# Reading an antibody interface on a HigA antidote protein

The surface covered by this antibody Fv was mostly helical, a patch of phenylalanines and methionines bordered by charged and polar side chains. It belongs to the target, a HigA-family addiction module antidote protein from Methylobacterium. All structures and outcomes here were computed, and none was confirmed by experiment.

Target sequence: MSTVYRLENPCHPGGFLRRNIFEPNNLTVMGMASMLGITRQSLSDFLNEKTGLNAELAFRIEKAFGFNMEMMMEMQSRFDIALVRRREKKMQDELLARARSQPKKTGPQLVRTKPQIVASNRQRAAS

Starting design: VH: EVQLVQSGAEVKKPGASVKVSCKASGYTFIDHFIHWVRQAPGQGLEWIGYIILEAGTATYRRKFQGRVTMTADTSTSTVYMELSSLRSEDTAVYYCARDHEATFIGGAADYWGQGTLVTVSS VL: DVQVTQSPSSLSASVGDRVTITCRSSQSLLNRFNGYLLSWYLHKPGKAPQLLIYEASKRLSGVPDRFSGSGSGTDFTLTISSLQPEDFATYYCQQTRSQPFTFGQGTKVEIK

Predicted starting complex, target first:
């Protein structure tokens, strides 16, 4: 059972790192992108919250800064959920429209699966 | 005058839960991570995990995963640790401790609570 | 898990003695950004642990200058240059480079 700590505005992990690591220590995007083994643009987009965290980047951040990769991925997940909940009505209307106009299937298709929910492993508790 | 003041000693039976509180004062509460560490009688120090108050996330040592929960109440500047399914080997003094670094995990804890003795006996 | 092993497990010393305690890690504790993530604590029965040294060699403000930390890679040392009566305690090293953050088994410094 993991800790559930609900915030009205959950942190994006890129902004968290920018405020808590990069800015206080005067780190440059170019120098740190080289250390992390990614492009300057990719790191800049992440720190400015334009792109999300994936497991490979989380691993690289863990090696460089010592932040636990599972914790960082949870931070990203909480941020993503908050965004979806802000747009809940628009998304619900879009899904209803798709259900009414669902096209016929043609030819062989790959089986679609819902995205795996991380909660199957160790998430728990609410504040 | 940073202070961490913990709740009092507890006696519990095997299978119960305990919730220890840690009230912080003298600094900006959300700026520092809070670690929990325990010491069983005659043993060394054992790290349990920490909570990042700004992000509301916590990380636990694997042996405690599934039995420990760390939470906080920012309105009272209080951190809680709840340990469930208690066993006799959970008998220990439990400490909360503030990470020295205000912006990231250095892992060094500069201010500690006074400790909370939790005794698990049948 | 990263293991840290202290040596010796205990020692007897007199006031004024130079005391040296070692801590060896199973893996390098280097963090390119923060240096070596190894801390030293003093612990007396009935009291909370006290941080002495962080990042291998940085003395916490208010800690007497008779305490010093050194080392690199996997090998670290706490030195007390002239032991005082208040220094009889158990000392722990802790690595915080990789979770779980692990403590050494402790070194008890006793009066001779």

Numbering runs sequentially along each chain, without an antibody numbering scheme. Each candidate was built on the best design so far and compared with it.

## Candidate 1

Heavy-chain G56->F was paired with light-chain R32->K. In CDR-H2, the backbone of G56 had hydrogen-bonded to target R78, while R32 in CDR-L1 had rested against target M35. Our model suggested that the pair left recognition of the target about the same, so the starting design was retained.

F56 kept the bond, which needs no particular side chain, and K32 only grazed M35. The pose shifted, with no evident benefit from the added ring.

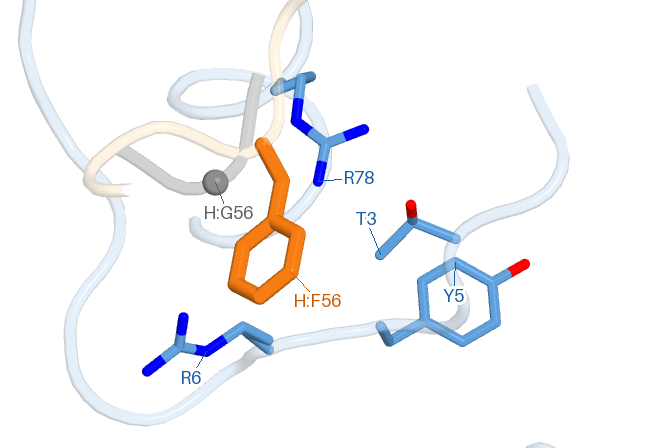
Heavy-chain G56->F, with the old side chain gray, the new one orange, and target T3, Y5, R6 and R78 blue. Only one of the repeated predictions is pictured each time, with dashes for its possible hydrogen bonds; the text follows the consensus of the predictions, so the two can differ.

## Candidate 2

Light-chain R97->Y replaced a CDR-L3 arginine that had just brushed target K63. The variant showed a predicted loss of affinity and was dropped.

No reliable pose emerged, so contacts could not explain the loss. One possibility is that a flexible, positive side chain suited the neighbourhood of target E62 better than a rigid ring.

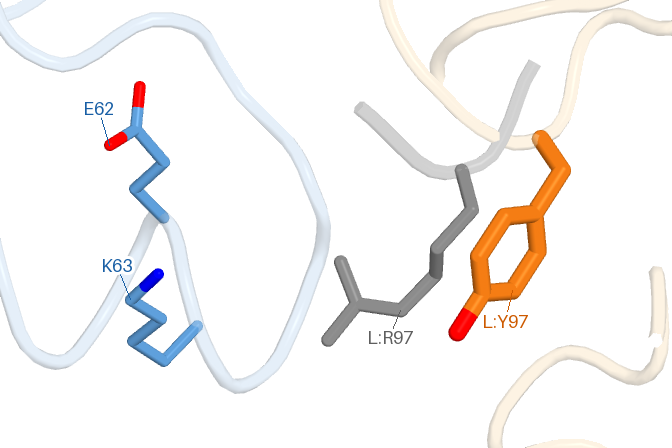
Light-chain R97->Y beside target E62 and K63.

## Candidate 3

Light-chain R32->V and F33->L changed adjacent CDR-L1 residues. R32 had touched target M35, and F33 had lain against target N25, L27 and F65. Predicted binding improved, and both mutations were carried forward.

V32 contacted target M35, A64 and F65, while L33 kept N25 and L27. Heavy-chain T59 also gained contact with target M71. Compact aliphatic side chains probably fitted this largely nonpolar patch better, though neither mutation can be credited alone.

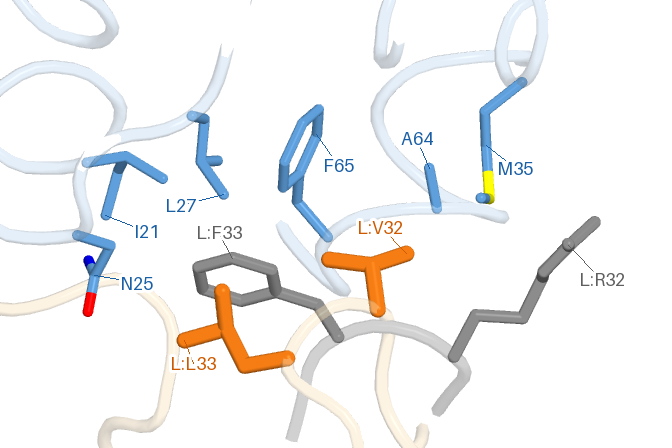
Light-chain R32->V and F33->L among target I21, N25, L27, M35, A64 and F65.

## Candidate 4

Heavy-chain I52->M was combined with light-chain R97->Y. I52 in CDR-H2 had nestled against target F16 and M71, and R97 by now hydrogen-bonded to the backbone of target K63. Under these mutations, modelled affinity moved sharply downward, and neither was kept.

The complex could not be placed with confidence. Tyrosine had already been unfavourable alone and may have broken the backbone bond. Losing isoleucine's branched shape may have added to the cost, but that change was not isolated.

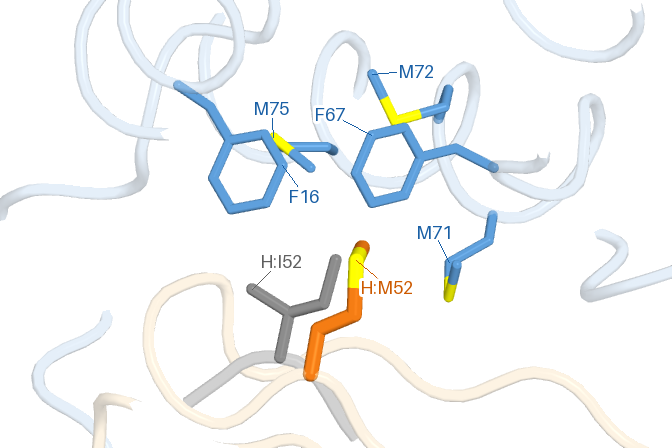
Heavy-chain I52->M near target F16, F67, M71, M72 and M75.

## Candidate 5

Heavy-chain T57->Y altered a CDR-H2 threonine seated against target E74, M75 and R78. Set against the best design so far, its predicted affinity came out behind, and threonine stayed.

Y57 touched target M71 and E74 but gave up M75 and R78, and heavy-chain T59 lost target M71. The ring was probably too large to sit against this helix as threonine had.

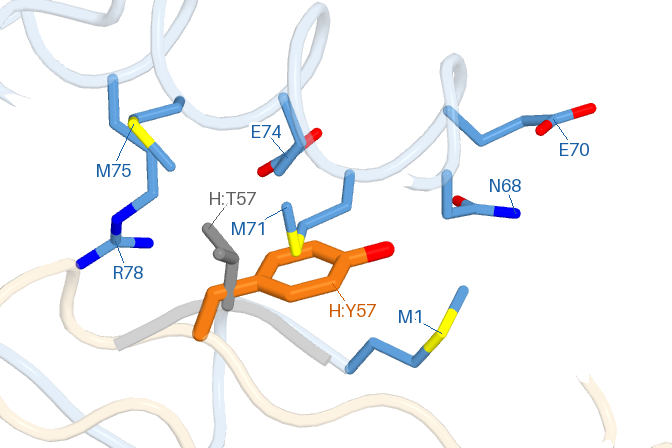
Heavy-chain T57->Y with target residues including M71, E74, M75 and R78.

## Candidate 6

Heavy-chain G56->Y and T103->Y put tyrosines into CDR-H2 and CDR-H3. G56 had bonded through its backbone to target R78, and T103 had lightly touched target N20, I21 and N25. Our model suggested that the pair hindered recognition, and it was set aside.

Y56 preserved the bond and Y103 leaned on target N20 and P24, but heavy-chain T57 traded target E74 and M75 for M71. The extra bulk may have unseated CDR-H2, with either tyrosine possibly responsible.

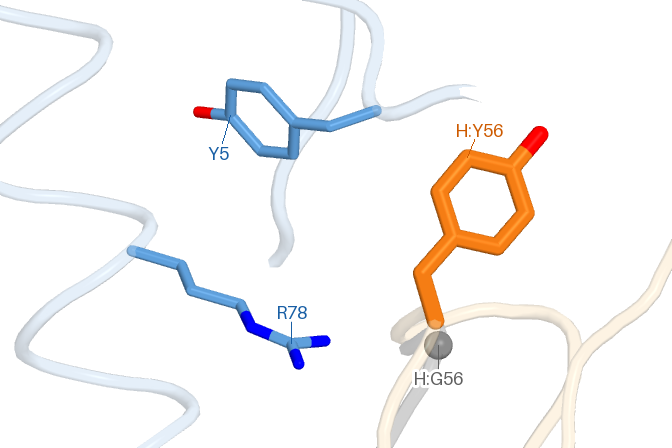
Heavy-chain G56->Y beside target Y5 and R78.

## Candidate 7

Heavy-chain T103->R changed only the threonine that skimmed target N20, I21 and N25. The result was a predicted affinity loss, so T103 remained.

R103 hydrogen-bonded to target N20 but brought its positive charge close to target R19. Light-chain V32 also lost target F65, and light-chain L33 lost target N25. Repulsion and added size plausibly outweighed the new bond.

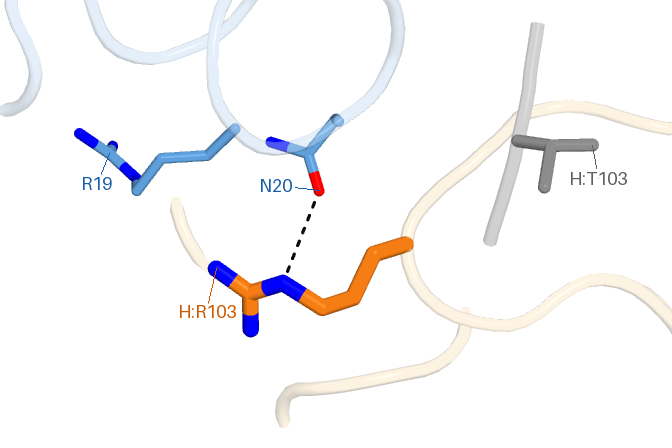
Heavy-chain T103->R near target R19 and N20, with the old binder laid onto the new pose.

## Candidate 8

Heavy-chain G107->F replaced a CDR-H3 glycine that had made no consistent contact with the target. Modelled binding improved, and this became the best design so far.

F107 settled against target F67. The ring probably filled unused space and buried more hydrophobic surface without displacing existing contacts.

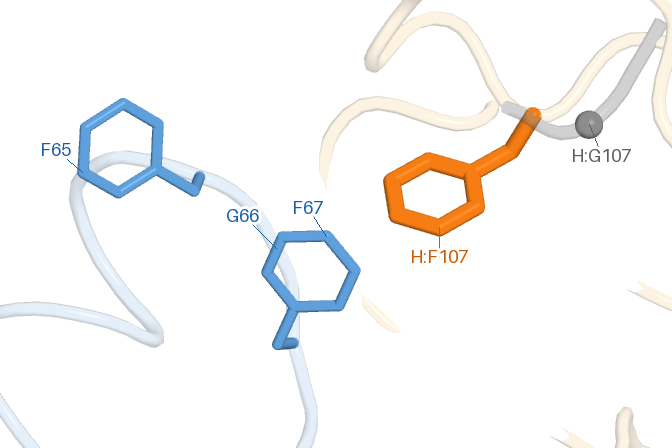
Heavy-chain G107->F beside target F65, G66 and F67.

## Candidate 9

Heavy-chain E54->V came with heavy-chain I105->V. In CDR-H2, E54 had touched target C11, formed a salt bridge with R19 and hydrogen-bonded to N20. In CDR-H3, I105 had rested on target I21 and F65. Under this pair, computed affinity fell steeply, and both were discarded.

There was no trustworthy pose to inspect. Valine cannot reproduce glutamate's polar interactions and has less reach than isoleucine, so either change could have contributed.

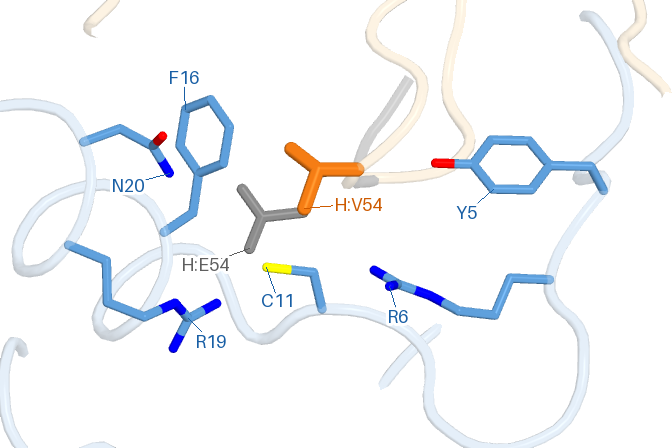
Heavy-chain E54->V with target residues including C11, F16, R19 and N20.

## Candidate 10

Heavy-chain G56->Q and T57->F changed the glycine bonded to target R78 and the threonine lying on target E74, M75 and R78. In predicted affinity, the variant came out far behind the best design so far and was not kept.

Q56 retained the R78 bond, reached target Y5, R6 and L7, and hydrogen-bonded to the backbone of the latter two. F57 touched target M71, E74 and R78. However, heavy-chain F33 lost target F16 and F67, and heavy-chain Y50 lost target M71. New peripheral contacts apparently could not replace packing at the hydrophobic centre.

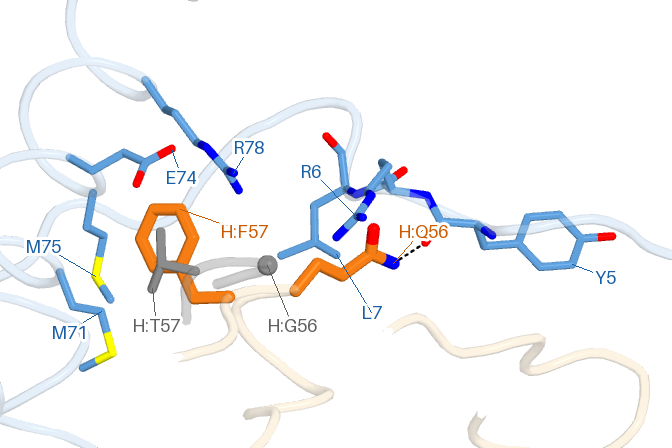
Heavy-chain G56->Q and T57->F among target Y5, R6, L7, M71, E74, M75 and R78.

## Candidate 11

Heavy-chain F104->R replaced a CDR-H3 phenylalanine that had touched target I21 and F67 at the start but no longer held a steady contact. Our model suggested that the mutation enhanced recognition, and it was carried forward.

R104 had no steady partner on the target either, so the contacts did not explain the gain. Arginine may simply have suited an exposed loop position better.

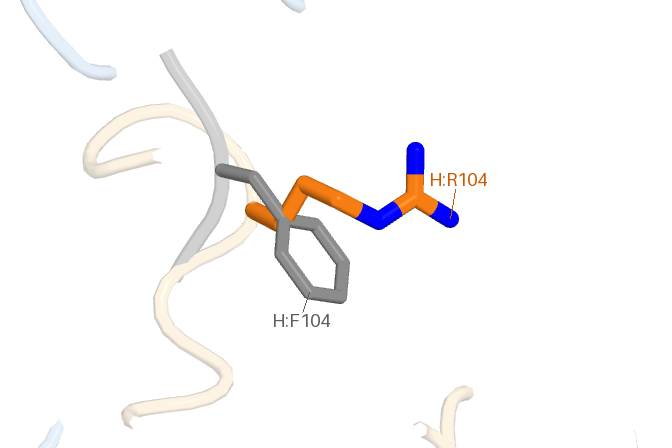
Heavy-chain F104->R, with no target residue close enough to be drawn.

## Candidate 12

Light-chain G35->K added a charged side chain at a CDR-L1 position lacking any stable target contact. Predicted affinity was roughly at parity, and glycine was retained.

K35 likewise did not engage the target, which probably explains why it mattered so little.

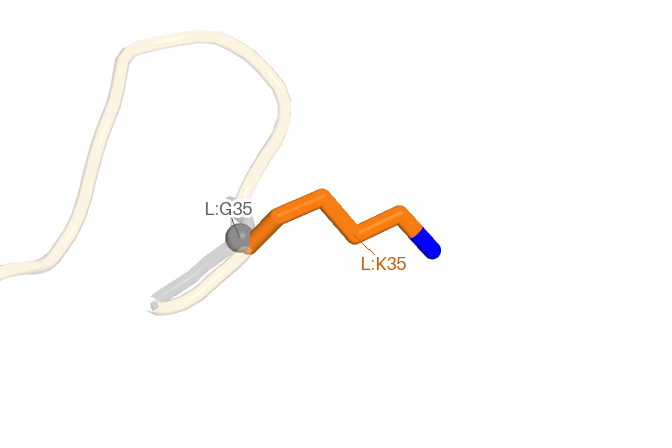
Light-chain G35->K, with no target residue near enough to appear.

## Candidate 13

Heavy-chain T57->Q and T103->M lengthened two side chains. T57 had sat on target E74, M75 and R78, while T103 now touched target P24 and hydrogen-bonded through its backbone to target N25. Predicted binding deteriorated, and both threonines stayed.

Q57 kept its predecessor's partners, adding target M71 and a hydrogen bond to the backbone of M75. M103 touched target N20 in place of P24 and N25. That exchange may have outweighed the additions, although the two effects could not be separated.

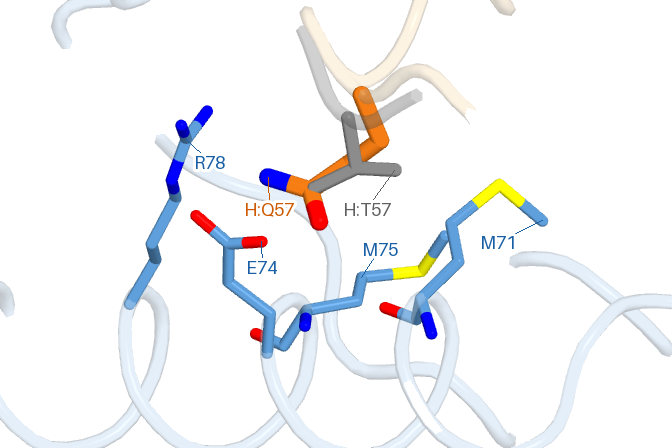
Heavy-chain T57->Q beside target M71, E74, M75 and R78.

## Candidate 14

Heavy-chain Y50->W enlarged a CDR-H2 aromatic residue that had pressed against target M71. Under this mutation, modelled affinity moved far downward, so tyrosine was kept.

W50 met target F67 instead, and the pose shifted. Contacts appeared with target Y5, but heavy-chain T57 lost target M75 and R78, and heavy-chain I105 lost target F67. The larger ring probably pushed the binder out of register.

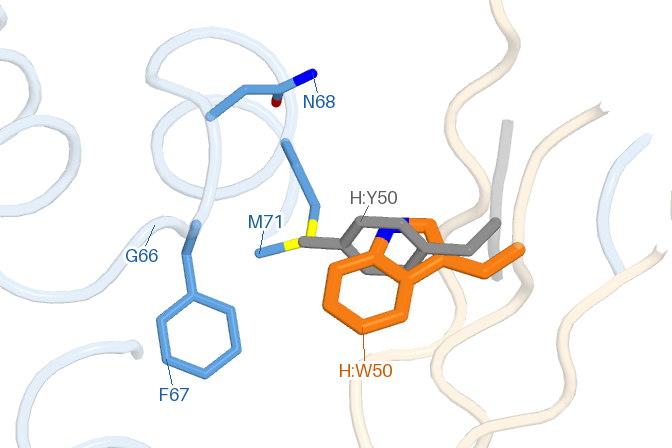
Heavy-chain Y50->W near target G66, F67, N68 and M71.

## Candidate 15

Light-chain Q99->T shortened a CDR-L3 residue in glancing contact with target G66 and N68. Its predicted affinity came out behind that of the best design so far, and glutamine remained.

T99 only grazed target E62 and N68, the pose shifted, and heavy-chain T59 lost target M71. Glutamine may have helped orient the binder despite its light contact.

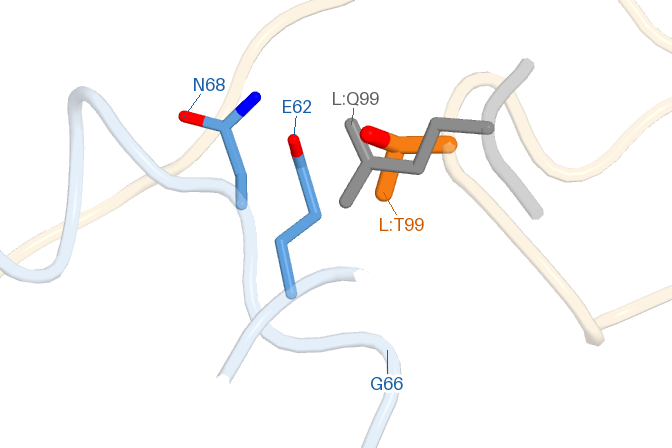
Light-chain Q99->T beside target E62, G66 and N68.

## What this target wants from a binder

The best design overall was candidate 11, which carried light-chain R32->V and F33->L with heavy-chain G107->F and F104->R. Its predicted binding was far better than that of the starting design, and its interface was modelled with confidence.

Final design: VH: EVQLVQSGAEVKKPGASVKVSCKASGYTFIDHFIHWVRQAPGQGLEWIGYIILEAGTATYRRKFQGRVTMTADTSTSTVYMELSSLRSEDTAVYYCARDHEATRIGFAADYWGQGTLVTVSS VL: DVQVTQSPSSLSASVGDRVTITCRSSQSLLNVLNGYLLSWYLHKPGKAPQLLIYEASKRLSGVPDRFSGSGSGTDFTLTISSLQPEDFATYYCQQTRSQPFTFGQGTKVEIK

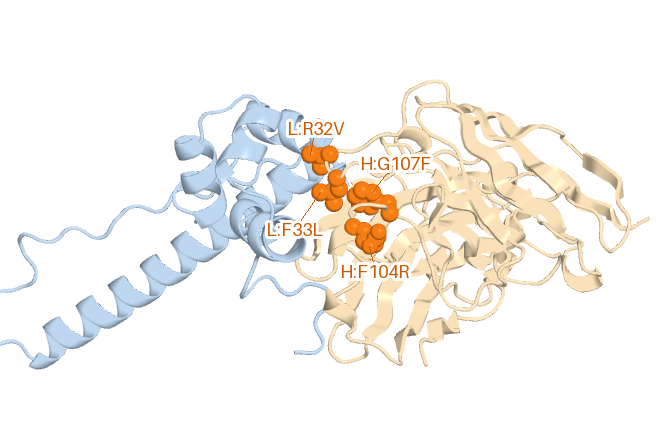
The whole final complex, with the target pale blue, the binder pale orange, and side chains that differ from the start as orange spheres.

The predictions favoured close hydrophobic coverage of target F16, F65, F67 and M71, supplied by aromatic heavy-chain F33, Y50 and F107 and branched heavy-chain I52 and I105. Alongside, they preferred the compact aliphatic pair of light-chain V32 and L33 against target M35, A64, F65 and L27.

At the rim, the favoured design kept acidic heavy-chain E54 facing target R19 and N20, the backbone of heavy-chain G56 bonded to target R78, and small threonines at heavy-chain 57 and 103. Long polar side chains were preferred at light-chain R97 and Q99 and, for unclear reasons, at heavy-chain R104.

The predictions argued against enlarging heavy-chain Y50, T57 or T103, placing positive charge beside target R19, or trading central packing for contacts at the edge. An added ring was favoured where it apparently had room to reach target F67 without unseating its neighbours.